# Fitting a nanobody to a CHAD domain

Let's begin with the surface our nanobody covers: a largely helical patch on a CHAD domain-containing protein from Phyllobacterium, where leucines and valines lie beside threonines and acidic side chains. All structures here are computed, and the binding effects estimated from them have not been checked by experiment.

Here is the target: MLDPLERKALKRGRRFHRLRPEARHRLRITLKKLRCSAEFFLPLYANQASTRKYLKQLSRLQDALGKANDIRTTRTLLSDVREHVDSPGVHRAIGAVIGWQGHIEPAGARRLNNSWRKFRRTAPFWPC

And the starting nanobody, numbered sequentially along its chain: QVQLQESGGGLVQAGGSLRLSCAASGTISRNSLTGWYRQAPGKEREFVAAIINNIIILYADSVKGRFTISRDNAKNTVYLQMNSLKPEDTAVYYCAVFQYDERGNELEVYWGQGTQVTVSS

Predicted structure:
């Protein structure tokens, strides 16, 4: 059961740095299923160092993907709110938030790509 | 559907303080903006403060350092603590929630009925 989920995750993660929001969403769903399934089987493999390493890298990847999604959804929400509100103060405040997110985005993108690479290189802890 | 009820308004002398509350009925999305706006007589409604996704807090320049917005998620309530009040803060204060519909396609806005704040000289 874990092998099909991992294969699907790796397939959906092809060209990870080029994934569009919809493809990232599908990958996040697959990784959540993989994490839940892996945790269900954790008691059988808890004494292996590979088990902790795998779950650590999976968790780091899920967190990084979650943060990137939160930044994207916040930016979209603020842009839409700005169209509903005609106030210079609101426009200035929202613009500052969006600008700050754009400033930090390149480093965040590198961190996200690194977390995918590390996860992809981490061997599963379960027998195939 | 979200319904909003403001409270805590009243008459206060300049330099005084008031705490406004906005109690929400219904579900407020995690991806939402909840905030305070105000409207003085003869003027357009203007932004005061907001909490976005329970993380980002925004203030209008005119209230920075004097007003503090906060949220109690257990009570589904947003607060506006207003200190060092000035006569120019006199207005009807409205609570608002901006969030997407269930499909995630259309931004919806919910307004409360407003609470009067009057700051005397």
């Amino acid at each position: 059961m874990l092998d099909p989920l991992e294969r699907k995750a790796l397939k959906r993660g092809r060209r990870f740095h080029r994934l569009r929001p919809e493809a990232r969403h599908r990958l996040r769903i697959t990784l959540k299923k993989l994490r839940c399934s892996a945790e269900f089987f954790l008691p059988l493999y808890a004494n292996q160092a590979s088990t902790r390493k795998y779950l650590k890298q999976l968790s780091r990847l899920q967190d990084a993907l979650g943060k990137a999604n939160d930044i994207r959804t916040t930016r979209t929400l603020l842009s839409d709110v700005r169209e509903h509100v005609d106030s210079p103060g609101v426009h200035r405040a929202i613009g500052a938030v969006i600008g700050w997110q754009g400033h930090i985005e390149p480093a965040g993108a590198r961190r996200l790509n690194n977390s995918w690479r590390k996860f992809r290189r981490t061997a599963p802890f379960w027998p195939c | 559907q979200v319904q909003l009820q403001e409270s805590g308004g009243g008459l206060v002398q300049a330099g005084g303080s008031l705490r406004l509350s906005c109690a929400a009925s219904g579900t407020i999305s995690r991806n939402s903006l909840t905030g305070w706006y105000r409207q003085a007589p003869g003027k357009e409604r203007e932004f005061v403060a907001a909490i976005i996704n329970n993380i980002i807090i925004l203030y209008a320049d005119s209230v920075k350092g004097r007003f503090t917005i906060s949220r109690d998620n257990a009570k589904n309530t947003v607060y506006l603590q207003m200190n060092s009040l000035k006569p120019e803060d006199t207005a009807v204060y409205y609570c608002a929630v901006f969030q997407y519909d269930e499909r995630g396609n259309e931004l919806e806005v919910y307004w409360g009925q407003g609470t009067q704040v009057t700051v005397s000289s």

Initially, the binder's CDR2 sits against target T74, L78, A93 and V97, while CDR3 covers L77, D80, V81, H84 and V85. We compare each design with the best so far, the incumbent.

## N31→T and L107→N

Binder N31, in CDR1, grazes target T73 and L77, while L107, in CDR3, rests against target D80, V81 and H84. Mutating both is predicted to impair binding. No reliable pose emerges, so we have no new contacts to inspect. Losing leucine's nonpolar surface may matter, but we cannot separate the mutations.

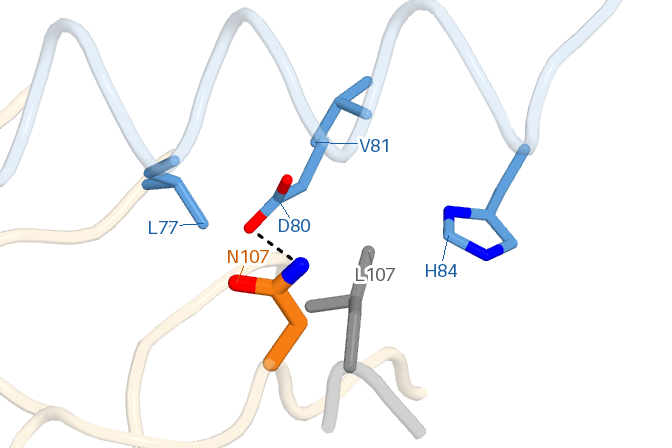
L107→N near target D80, V81 and H84, with the old side chain gray, the new one orange and target residues blue. These views use one predicted model apiece and draw its polar contacts as dashes; the text goes by what most predictions agree on, which may be fewer bonds.

## I52→P and Y100→W

In CDR2, I52 contacts target L78; in CDR3, Y100 lies against target L77 and hydrogen-bonds to D80. Predicted binding is impaired, with no dependable placement. Proline may distort the backbone, and tryptophan adds bulk while giving up tyrosine's hydroxyl.

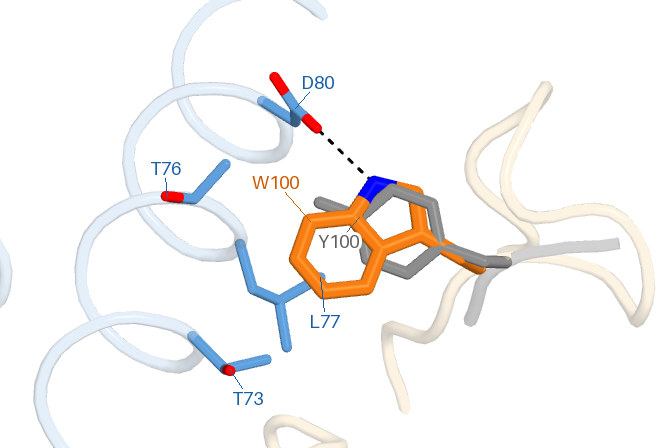
Y100→W beside target T73, T76, L77 and D80.

## I52→W and N53→Y

Now aromatic rings replace two CDR2 neighbors: I52, on target L78, and N53, hydrogen-bonded to target T74. The pair is predicted to impair binding. The pose is uncertain, so crowding is only a plausible guess.

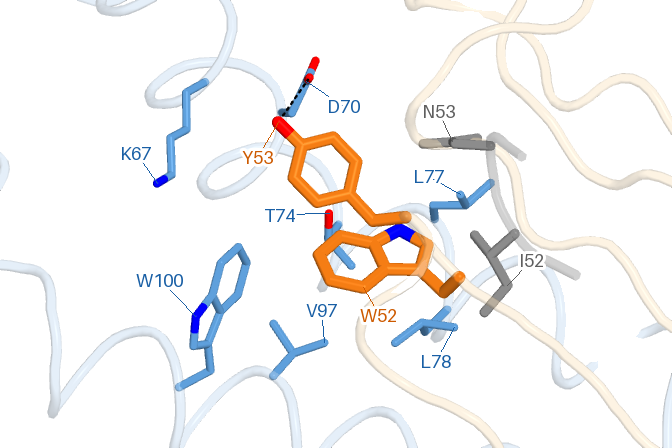
I52→W and N53→Y among target residues including T74, L78 and V97.

## N53→L and F98→T

Take N53 again, with its bond to target T74, together with CDR3's F98, which covers target V81 and V85. These mutations impair modeled binding and leave the complex unresolved. Leucine's side chain cannot hydrogen-bond, which may contribute. The starting nanobody remains the incumbent.

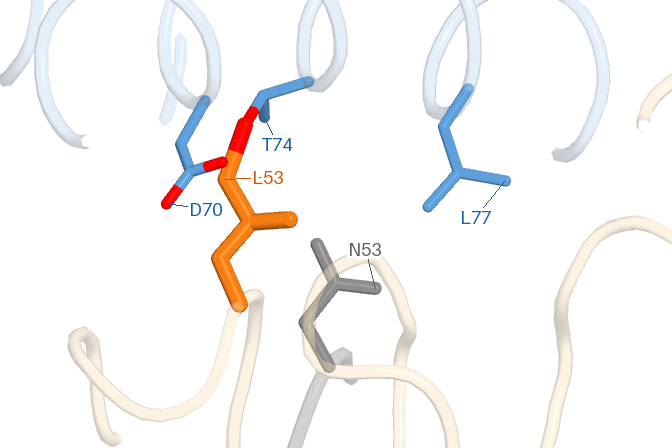
N53→L facing target D70, T74 and L77.

## Y100→L and V109→R

Both positions lie in CDR3. Y100 meets target L77 and D80, whereas V109 only brushes target H84. This design is predicted to improve binding greatly, and becomes the incumbent.

Notice that the pose shifts. L100 settles on target T73, and R109 forms a salt bridge with D80. Binder N31 gains a hydrogen bond to target T73 and framework F47 reaches target V85, while binder L33, F98 and L107 lose their packing against V81. Giving the acidic D80 a positive partner probably helps, although the credit belongs to the pair.

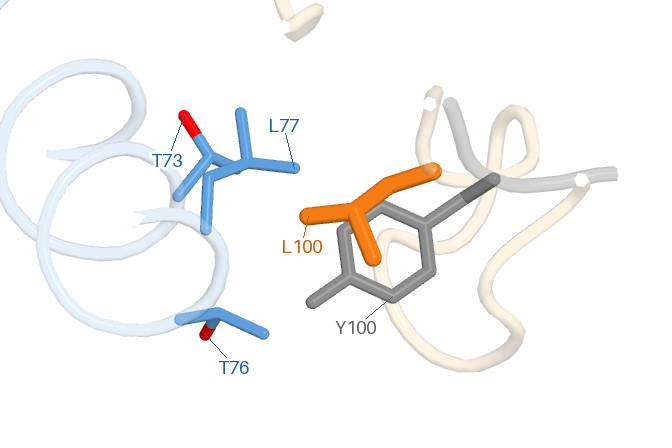
Y100→L near target T73, T76 and L77, with the old binder superimposed on the new pose.

## R30→Y and L33→G

Over in CDR1, R30 makes a salt bridge with target D70, and L33 now lightly touches target L77 and V81. The mutations are predicted to impair binding severely, and no trustworthy pose results. Tyrosine removes the charge, and glycine may loosen the loop; either could be responsible.

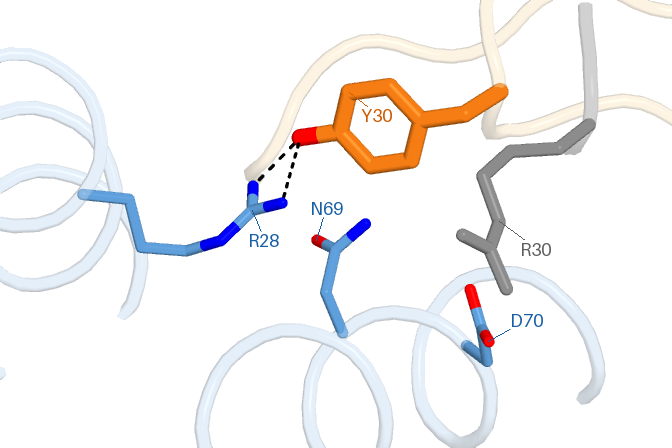
R30→Y alongside target R28, N69 and D70.

## I52→L and R109→D

Binder I52 currently contacts target L77 and L78, and R109 pairs with target D80. Modeled binding is greatly impaired, without a convincing arrangement of the chains. Putting an acid opposite D80 suggests repulsion, though leucine's different branching could also matter.

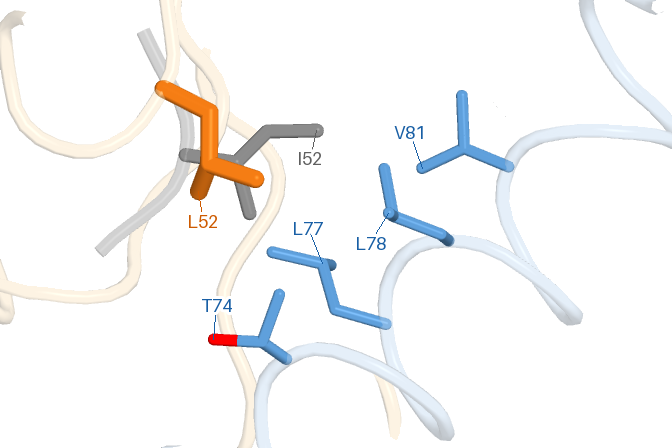
I52→L beside target T74, L77, L78 and V81.

## I56→V

What happens if we trim one carbon from CDR2's I56, which sits on target T74 and V97? Predicted binding is essentially unchanged, and the incumbent stays. Valine keeps the V97 contact, suggesting that this position's packing on T74 is dispensable.

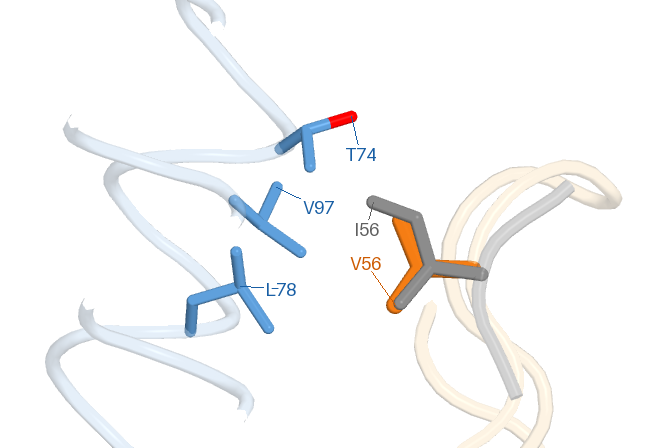
I56→V with target T74, L78 and V97.

## F98→T and L107→F

Back in CDR3, F98 now only skims target L77 and D80, while L107 rests on D80. Together the mutations are predicted to improve binding, and both carry forward.

T98 fits against target L77, and F107 spans T76 and D80. Binder N31 switches its hydrogen bond from target T73 to D70, binder Y37 gains one to H84, and binder N53 loses those to T73 and the D70 backbone. Perhaps the ring is more useful at 107. Recall that F98→T appeared in an earlier losing design, with another partner and before the pose shifted.

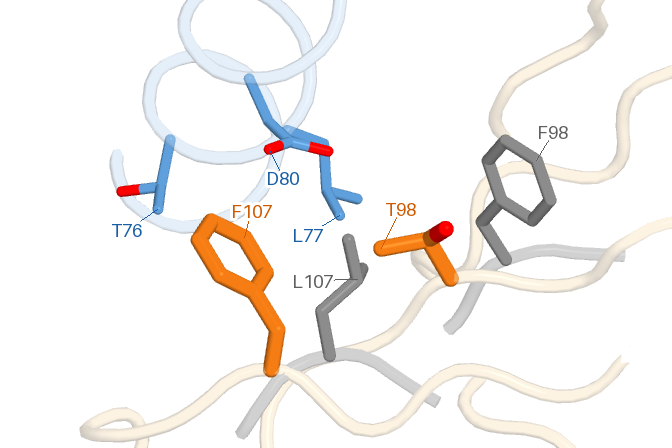
L107→F and F98→T against target T76, L77 and D80.

## Q99→W and N105→H

These CDR3 residues make glancing contacts, Q99 with target L77 and N105 with target E22. The prediction is impaired binding. Both replacements remain peripheral. Binder Y37 loses its hold on target H84 while packing grows elsewhere, so the contacts offer no clear explanation.

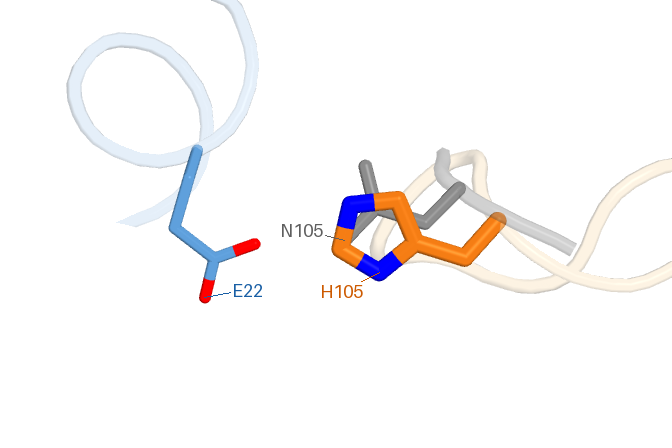
N105→H near target E22.

## S32→T and R109→H

S32, in CDR1, is at the fringe of target L77; R109 supplies the salt bridge to target D80. This pair is predicted to impair binding sharply. T32 stays marginal, H109 scarcely reaches D80, and binder L33 and Y37 lose contacts. Histidine is shorter than arginine and mostly neutral, making the lost bridge our likeliest explanation, consistent with the design containing R109→D.

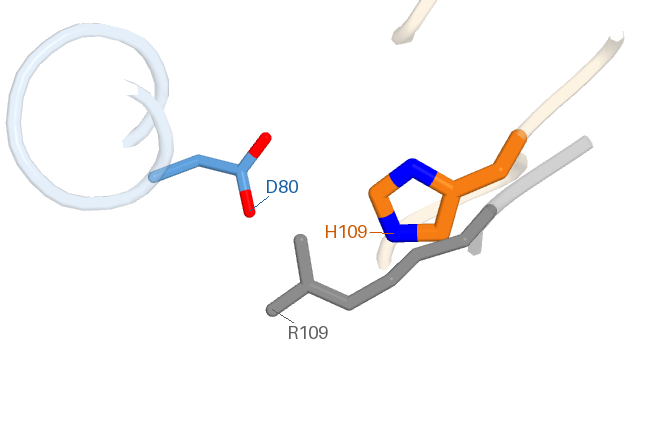
R109→H opposite target D80.

## N31→I

Binder N31 lies against target D70 and T73, hydrogen-bonding to D70. Isoleucine is predicted to improve binding, giving us a new incumbent. It still packs against both residues, although that hydrogen bond disappears, as do binder Y37's contacts with target H84. We can infer that nonpolar bulk suits this spot, perhaps because it sheds water more easily than an amide.

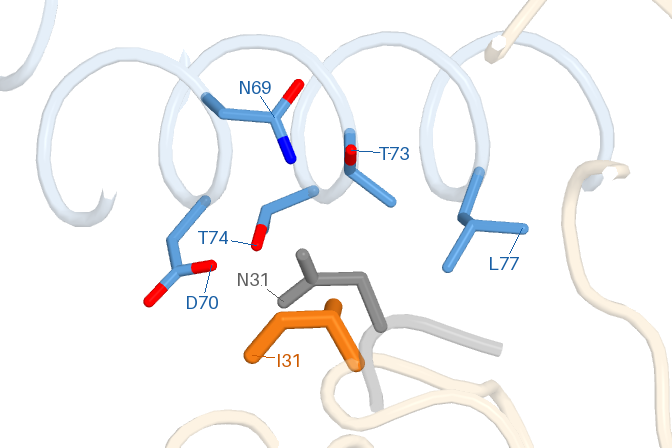
N31→I among target residues including D70, T73 and T74.

## R103→K

CDR3's R103 forms a salt bridge with target E22. With lysine, computed binding holds about level, so arginine stays. K103 loses the bridge and merely grazes target H25, suggesting that this charge pair contributes little.

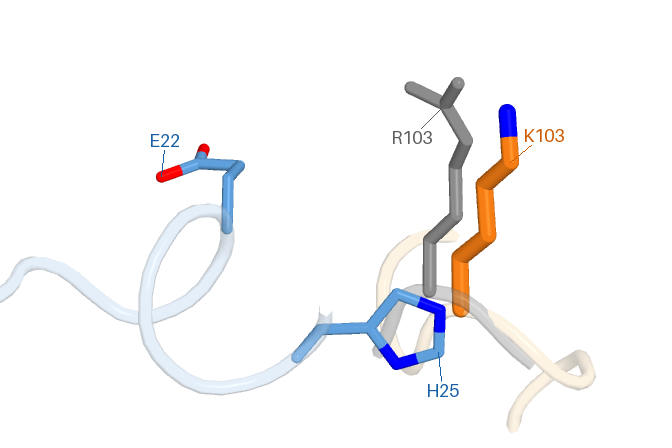
R103→K near target E22 and H25.

## L58→Y

In CDR2, L58 nestles against target I94. Tyrosine alone is predicted to impair binding greatly. We get no reliable pose, but a larger ring with a polar tip may fit poorly against this hydrophobic patch.

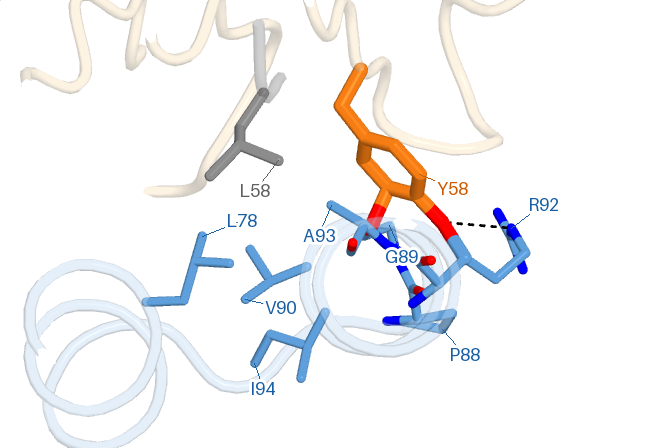
L58→Y beside target residues including V90, A93 and I94.

## I52→V

Here we shorten binder I52, which leans on target L78. Expected binding changes little, and the incumbent stands. V52 only brushes T74 and L78, while binder L33 gains packing on target V81, possibly compensating.

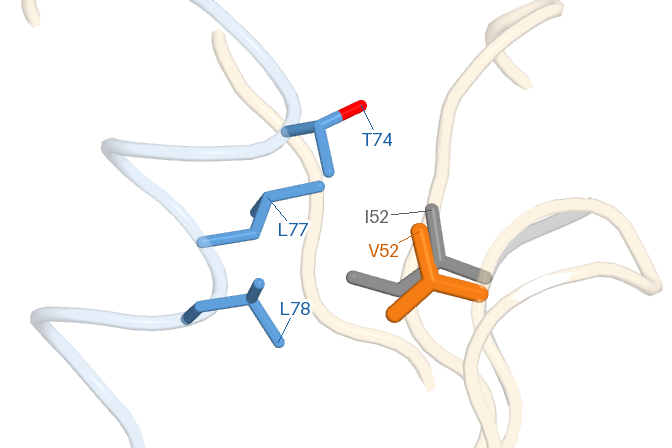
I52→V facing target T74, L77 and L78.

## What this target wants

Our best design carries N31→I, F98→T, Y100→L, L107→F and V109→R. Together they are predicted to improve binding greatly over the start, with moderate confidence in the modeled interface.

Its sequence is: QVQLQESGGGLVQAGGSLRLSCAASGTISRISLTGWYRQAPGKEREFVAAIINNIIILYADSVKGRFTISRDNAKNTVYLQMNSLKPEDTAVYYCAVTQLDERGNEFERYWGQGTQVTVSS

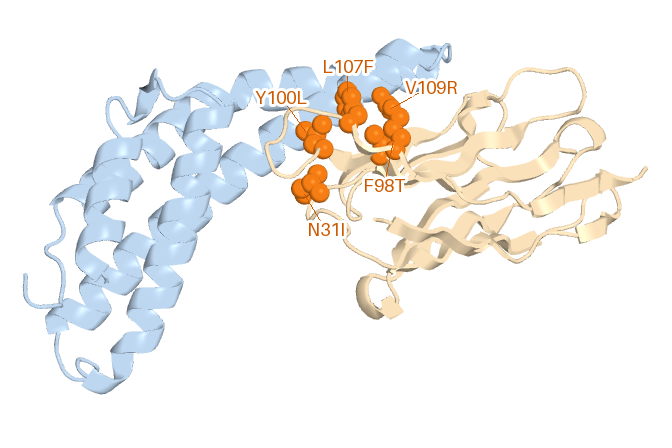
The final complex, with the target pale blue, the binder pale orange and mutated side chains as orange spheres.

So what do the predictions favor? First, arginines at binder 109 and 30, facing target D80 and D70, though neither is tested alone. Second, nonpolar side chains along that helix: binder I31 on D70 and T73, L100 on T73 and T76, and F107 on T76 and D80, accompanied by the small T98. Third, compact aliphatic residues at binder 52, 56 and 58, against target L78, V97 and I94, with valine tolerated at 52 or 56.

They disfavor tyrosine at 58 and, on the evidence of paired mutations, removing those arginines or putting proline or bulky rings into CDR2.